Researcher: The target is a lactococcin 972 family bacteriocin from Leifsonia, possibly just one domain of it. Its sequence is: MRIRGRIISTALAAGALTAGALLSAAPASAYVSYPEGGTWDYGNSGRTWSDYHHPSKLHRSTACNSYTCLRSADAARGSWSRASVAWTVTGNTWYYYNY

The starting design is a 94-residue minibinder: MSEESFRALKAELTRREREYLGAEGEPPSREFYAEVLRELLEENSAEDVEEFLEYLEEEAAEPEEDEKEHKGSPEARRAAYAFLKSIYRAVRAA

Co-folded model of the target and the binder:
Amino acid sequence: MRIRGRIISTALAAGALTAGALLSAAPASAYVSYPEGGTWDYGNSGRTWSDYHHPSKLHRSTACNSYTCLRSADAARGSWSRASVAWTVTGNTWYYYNY
Amino acid sequence: MSEESFRALKAELTRREREYLGAEGEPPSREFYAEVLRELLEENSAEDVEEFLEYLEEEAAEPEEDEKEHKGSPEARRAAYAFLKSIYRAVRAA
Repeated sequence: MRIRGRIISTALAAGALTAGALLSAAPASAYVSYPEGGTWDYGNSGRTWSDYHHPSKLHRSTACNSYTCLRSADAARGSWSRASVAWTVTGNTWYYYNY
Repeated sequence: MSEESFRALKAELTRREREYLGAEGEPPSREFYAEVLRELLEENSAEDVEEFLEYLEEEAAEPEEDEKEHKGSPEARRAAYAFLKSIYRAVRAA
């Protein structure tokens, strides 16, 4: 069986060619944790975001970059609050809040 | 590097990011950060710029103190500064 396929090494090519390329991509990070009994999903992947869900409390979340912060609308228990801003290298900050 | 010098360099990077976002609305590109780093190298020694980048990474490693205010996990903060450091290496290699 010939495998031509699928498996071509990729990484190498990427690293090599720096032909300017790659390079407009900011790094991506995404995390989930469970503070105060809720679920906090936050990170950056092109944008900086902060999403929060709590099953029993009114809540909100906020995402910041070096220019501004965006605070979500208040979210009722059982719903997600969501906030995002453009990613920057400095000033990225994520918040959640239960009332 | 003194804390005052570190804060000044960080504030300049932040100022350039703020100016960019006030005009554009898109995340700053790799080329934007490369230009900032070239300008820093025109105004500062390479040793100082390198020390600044190291201080940023050390700052990213500091533990969270406030349970409701997060500067992101240390991993997320380190990724942002590693991105900047990779651009610096490319600038110096050119």

Where does it sit?

Modeller: Its helices lie against the target's loops around Ala25 to Pro27, Ser66 to Tyr67 and Ala86 to Thr90. A long binder loop and the start of helix 4 meet strands bearing the target's Tyr31, Trp40, Trp94 and Tyr95. All structures and effects here are computed, with each outcome resting on how a model rates the interface, and none is measured.

Researcher: With that design as the reference, what happens with E17I in helix 1 plus F83I in helix 4?

Modeller: The pair is predicted to diminish binding sharply. The binder's Glu17 hydrogen-bonds to the target's Ser66, Val89 and Thr90, and its Phe83 rests against the target's Ala25 to Pro27, Trp87 and Val89. Isoleucine offers neither a polar tip nor a ring. The mutant has no reliable placement, and either edit could be responsible.

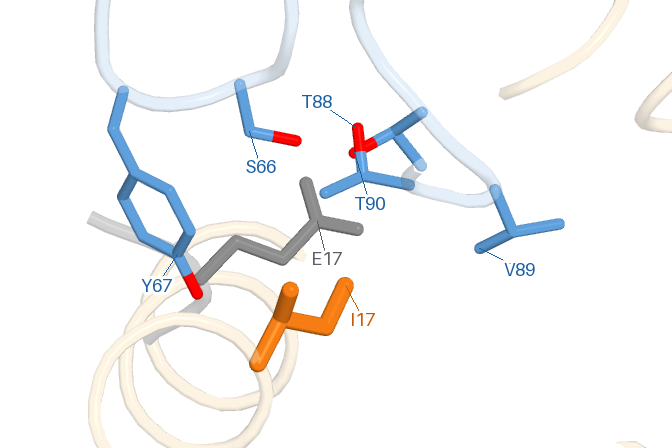
E17I is shown by the target's Ser66, Tyr67 and Thr88 to Thr90, with the old side chain gray, the new one orange and target residues blue. Throughout, dashed lines are the polar contacts of just the one model drawn; the discussion ignores those that don't recur across predictions.

Researcher: What about A76T, early in helix 4?

Modeller: It is predicted to be damaging. The binder's Ala76 touches the target's Tyr31 and hydrogen-bonds to it through the backbone. With threonine, the model cannot place the binder confidently. A side chain that branches so near the backbone may fit poorly here.

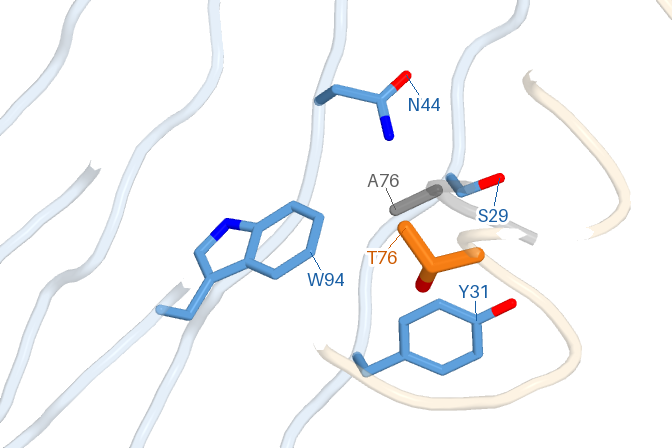
A76T is shown with the target's Ser29, Tyr31, Asn44 and Trp94.

Researcher: And A76R, at the same position?

Modeller: That is predicted to boost binding. Arginine keeps contact with the target's Tyr31, reaches Ser29 and hydrogen-bonds to the backbone of Ala30. Its long, flexible stem and polar tip seem to suit this strand, although helix 1 loses some contact with the target's Ser66 and Tyr67. This mutant becomes the reference.

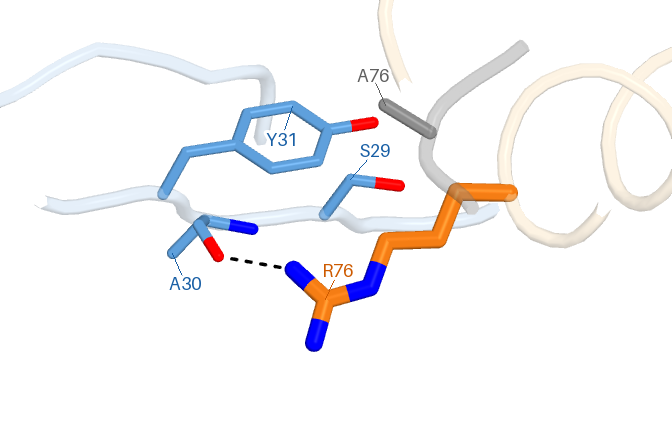
A76R is shown with the target's Ser29, Ala30 and Tyr31.

Researcher: Suppose E12R in helix 1 is combined with R76A.

Modeller: The predicted effect is negative. Binder position 12 has no lasting target contact with either residue. Alanine at 76 only grazes the target's Ser29 and Tyr31, the bond to Ala30 disappears, and the binder shifts. Losing Arg76 is the likelier cause, given the previous comparison, though E12R may contribute.

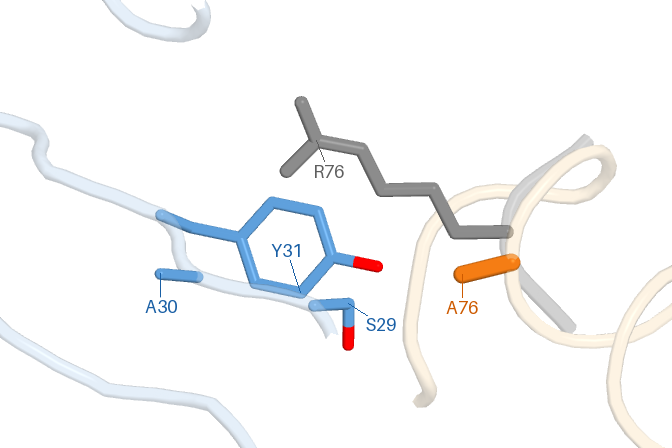
R76A is shown with the target's Ser29, Ala30 and Tyr31.

Researcher: How does F83E fare on its own?

Modeller: By the model, it is much less likely to bind. The reference's Phe83 covers the target's Ala25, Ala26, Pro27 and Trp87, and the mutant finds no dependable pose. That patch is nonpolar, so a carboxylate would presumably give up water without gaining a partner.

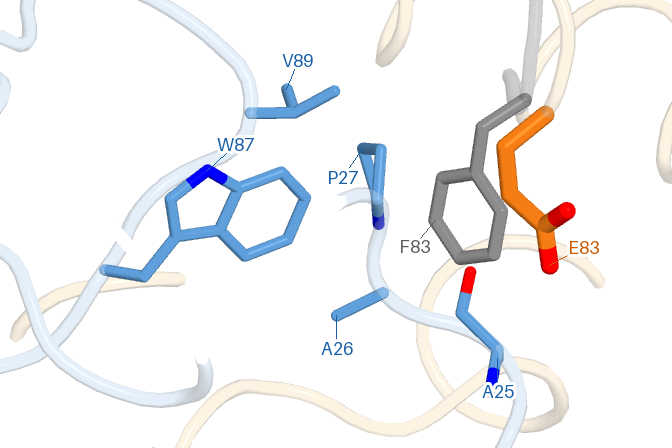
F83E is laid onto the earlier design's pose, by the target's Ala25 to Pro27, Trp87 and Val89.

Researcher: What do K68L and K71P do together in the long loop?

Modeller: They are predicted to be deleterious. The binder's Lys68 forms a salt bridge with the target's Glu36 and lies against Tyr96, whereas leucine merely brushes Tyr97. Proline at 71 gains contact with the target's Tyr95, where lysine had only faint contacts nearby, and the pose moves. The lost charge or a stiffer loop could each explain the result.

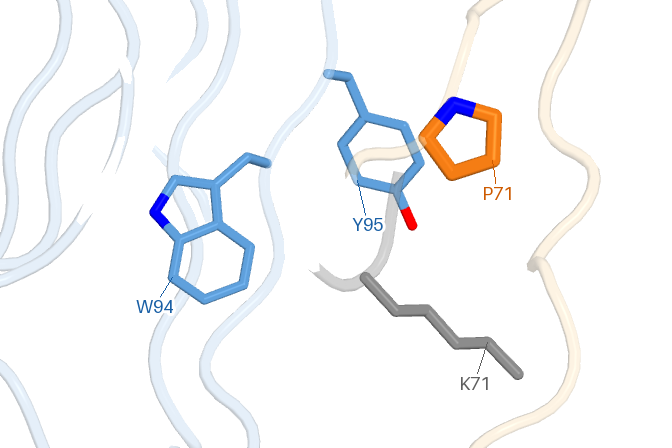
K71P is shown by the target's Trp94 and Tyr95, with the old binder laid onto the new pose.

Researcher: What is the outcome for L56V, in helix 3?

Modeller: The predicted effect is strongly negative. The binder's Leu56 hardly meets the target's Thr90, and valine is just as marginal beside Val89 and Thr90, so the contacts don't explain it. Valine is shorter and less suited to helices, which might disturb the binder's own packing.

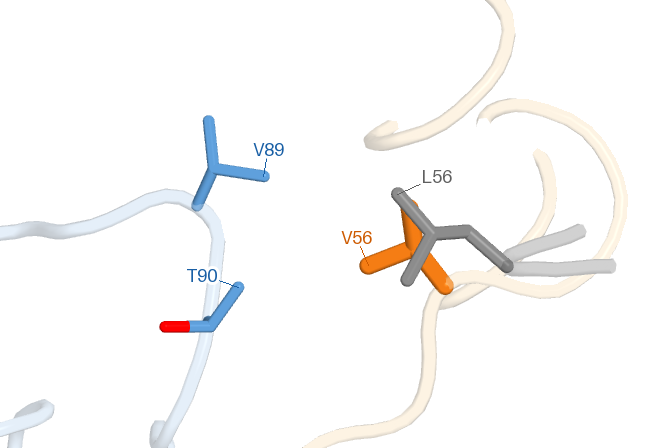
L56V is shown by the target's Val89 and Thr90, with the old binder laid onto the new pose.

Researcher: And L13S, in helix 1?

Modeller: It is predicted to be highly damaging. The binder's Leu13 only skims the target's Val89, yet serine leaves the complex without a trustworthy arrangement. So light a contact explains little. The leucine's nonpolar bulk may help hold helix 1 in place.

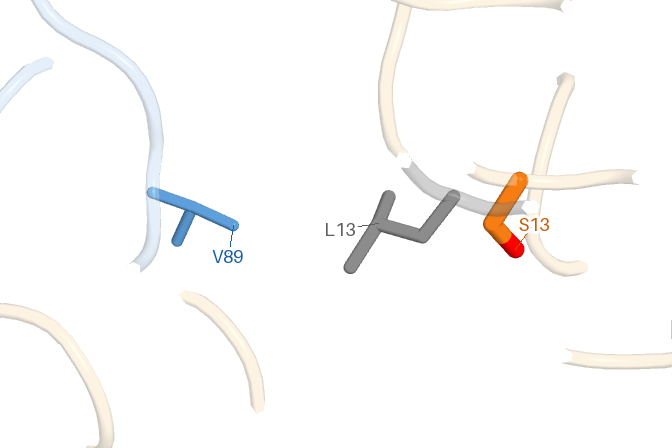
L13S is laid onto the earlier design's pose, beside the target's Val89.

Researcher: What about E26D, in the loop after helix 1?

Modeller: That mutant is far less likely to bind, by the model. The binder's Glu26 makes no persistent target contact, and aspartate keeps its charge, but no convincing pose emerges. The contacts offer no explanation.

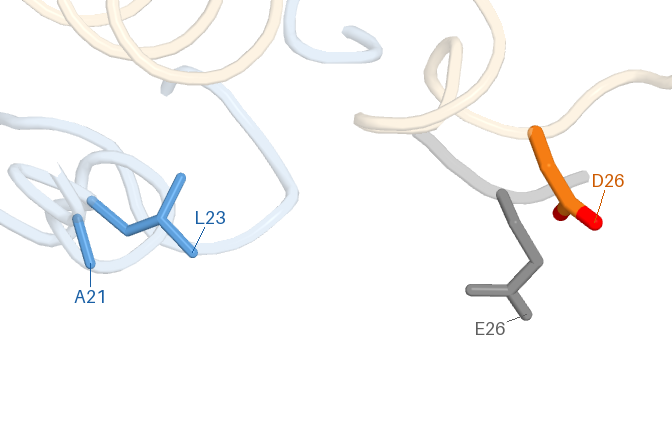
E26D is shown with the target's Ala21 and Leu23.

Researcher: How do K10G and L13Q do as a pair in helix 1?

Modeller: They are predicted to diminish binding greatly. The binder's Lys10 and Leu13 lie at the fringe of the target's Thr90 and Val89, respectively, and the mutant cannot be placed with confidence. Glycine can loosen a helix, and glutamine, like serine, makes position 13 polar. Their shares cannot be separated.

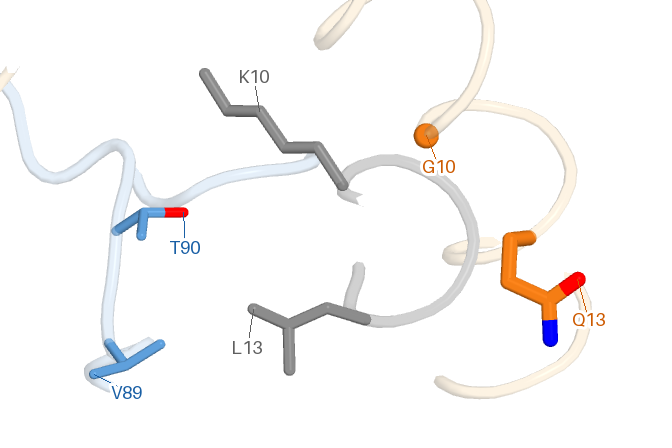
L13Q and K10G are laid onto the earlier design's pose, by the target's Val89 and Thr90.

Researcher: What comes of P27S, in the loop after helix 1, together with F83W?

Modeller: The combination is predicted to boost binding greatly. The binder's Pro27 touches the target's Gly46, while serine, in a shifted pose, sits against Trp87 and hydrogen-bonds to its backbone. Tryptophan at 83 keeps contact with the target's Pro27 and Trp87, adds Val89 and hydrogen-bonds to the backbone of Ala25. An indole plausibly suits a nonpolar patch edged by exposed backbone, since it has both a broad face and a donor. The binder's His70 and Arg77 also gain bonds to the target's Glu36 and Thr93, respectively. Neither edit can take sole credit, and both join Arg76 in the new reference.

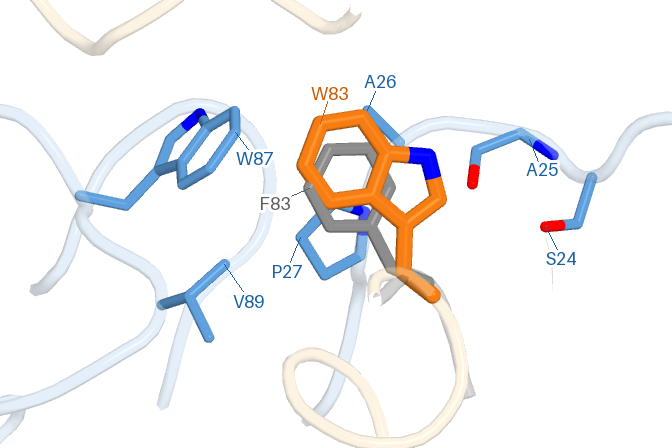
F83W is shown by the target's Ser24 to Pro27, Trp87 and Val89, with the old binder laid onto the new pose.

Researcher: What does G72Y do in the long loop?

Modeller: It is predicted to be severely deleterious. The binder's Gly72 makes a backbone-to-backbone hydrogen bond with the target's Trp94. Tyrosine loses it and scarcely reaches Tyr42 or Trp94. As the pose changes, the binder's Ser73 and Arg76 also let go of the target's Tyr42. Glycine probably lets this loop lie close to the strand.

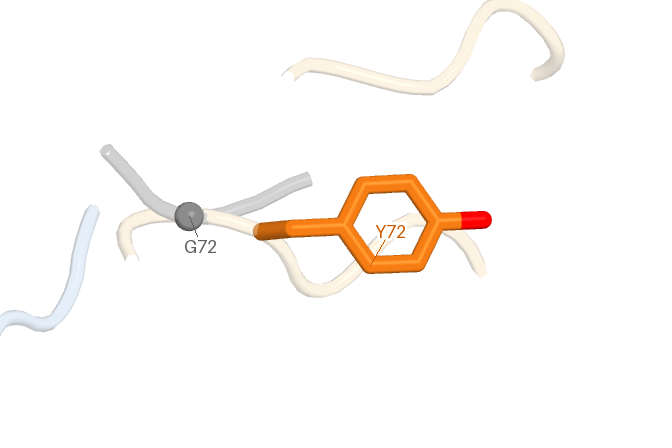
G72Y is shown with the old binder laid onto the new pose, and no target residue is near enough to be drawn.

Researcher: And R76I, in helix 4?

Modeller: The predicted effect is negative and large. In this reference, Arg76 lies against the target's Tyr31, Tyr42 and Trp94 while hydrogen-bonding to Ser29 and the Ala30 backbone. Isoleucine still touches Ser29, Tyr42 and Trp94, but loses Tyr31 and the hydrogen bonds. Together with alanine and threonine, it suggests that this position needs reach and a polar end.

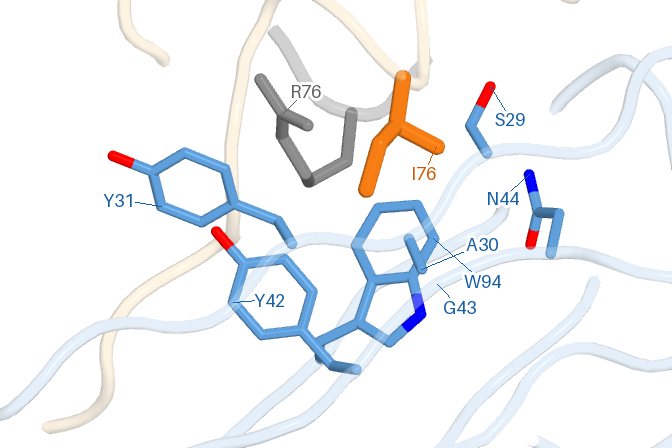
R76I is shown with the target's Ser29 to Tyr31, Tyr42 to Asn44 and Trp94.

Researcher: How does L21S, late in helix 1, turn out?

Modeller: It is predicted to be neutral. The binder's Leu21 rests on the target's Tyr67 and Thr88, while serine only brushes Tyr67 and Ala86. The binder resettles, with helix 1 giving up some contacts at the target's Val89 and Thr90 for others at Ser66 and Tyr67, which may compensate. The reference keeps Leu21.

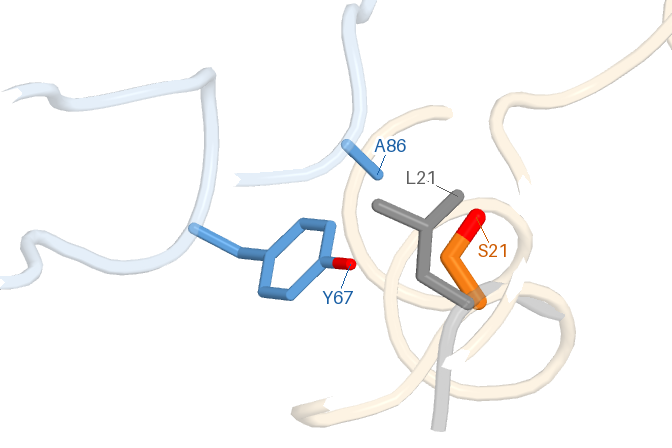
L21S is shown by the target's Tyr67 and Ala86, with the old binder laid onto the new pose.

Researcher: What about A80S, in helix 4?

Modeller: The mutant is less likely to bind, by the model. The binder's Ala80 nestles against the target's Pro27 and Val89. Serine keeps Val89 and hydrogen-bonds to its backbone, but loses Pro27. The new bond apparently does not repay the cost of a hydroxyl in this nonpolar spot.

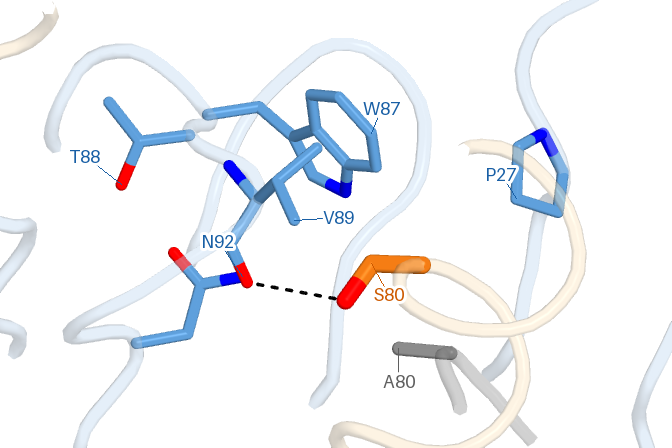
A80S is shown with the target's Pro27, Trp87 to Val89 and Asn92.

Researcher: Suppose Y33W in helix 2 comes with E65D in the long loop.

Modeller: Together they are predicted to be very damaging. The binder's Tyr33 lies on the target's Trp87 and Val89 and hydrogen-bonds to the Val89 backbone. Its Glu65 bonds to the target's Ser33 and Tyr42 and leans on Trp40. The mutant has no credible pose. Tryptophan lacks the hydroxyl and aspartate has less reach, so either could be at fault.

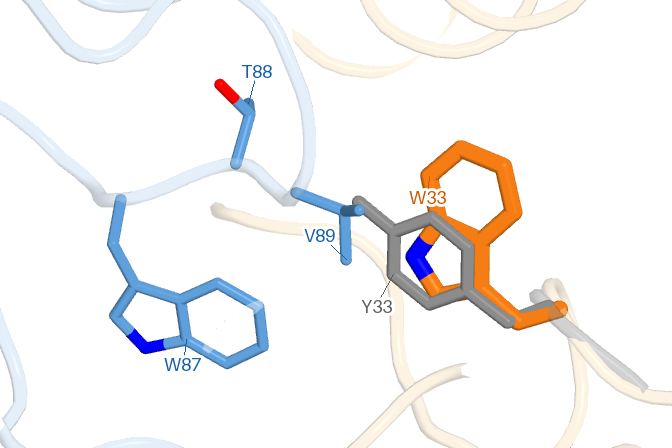
Y33W is laid onto the earlier design's pose, by the target's Trp87, Thr88 and Val89.

Researcher: What is the effect of P28W, in the loop before helix 2?

Modeller: It is predicted to diminish binding substantially. The binder's Pro28 lightly touches the target's Trp87 and Thr88, and tryptophan finds no stable contact at all. The binder shifts, and helix 1 loses contacts with the target's Val89 and Thr90. A similar shift is tolerated with L21S, so the cause may lie in the shape proline gives the loop.

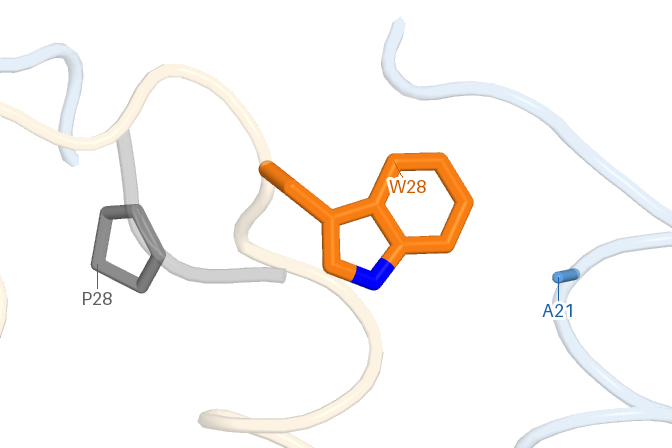
P28W is shown with the target's Ala21, with the old binder laid onto the new pose.

Researcher: And E24A, at the end of helix 1, with W83L?

Modeller: The predicted effect is heavily negative. Binder position 24 has no regular target contact before or after. Leucine at 83 retains only the target's Trp87, losing Pro27, Val89 and the bond to Ala25, and the pose shifts. This fits a need for an aromatic ring, although E24A may play a part.

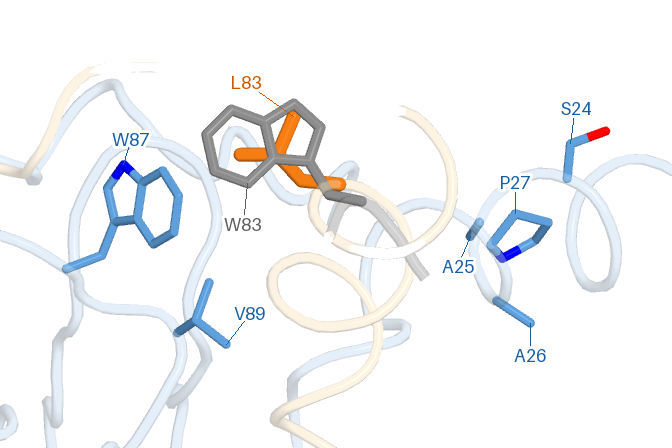
W83L is shown with the target's Ser24 to Pro27, Trp87 and Val89.

Researcher: Which design comes out best overall?

Modeller: The one carrying P27S, A76R and F83W. It has a confidently modelled interface and is predicted to be far more likely to bind than the start. Its sequence is: MSEESFRALKAELTRREREYLGAEGESPSREFYAEVLRELLEENSAEDVEEFLEYLEEEAAEPEEDEKEHKGSPERRRAAYAWLKSIYRAVRAA

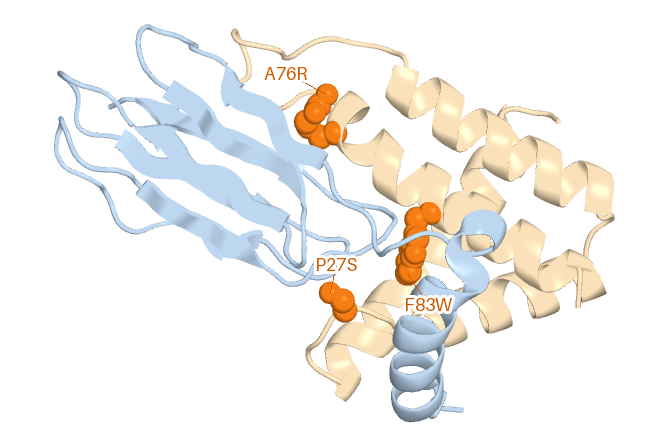
The whole final complex is shown with the target pale blue, the binder pale orange and the side chains that differ from the start as orange spheres.

Researcher: So what does this target want from a binder?

Modeller: The predictions favor nonpolar cover for the target's Pro27, Trp87 and Val89, from a large aromatic at binder position 83 and a small alanine at 80. Their preferred combination is Trp83 with Ser27, both bonding to target backbone. At 76 they favor arginine, which spans the target's aromatic strand residues and bonds to Ser29 and Ala30, and at 72 glycine, whose backbone pairs with the target's Trp94.

The binder's Glu17, Tyr33 and Glu65 supply further hydrogen bonds and look worth keeping, though each is changed only alongside another edit. Its Leu13, Glu26, Pro28 and Leu56 matter to the model despite little target contact, while position 21 tolerates serine.

The predictions argue against short or branched side chains at 76, acidic or aliphatic ones at 83, polar ones at 13 and 80, and bulk at 72.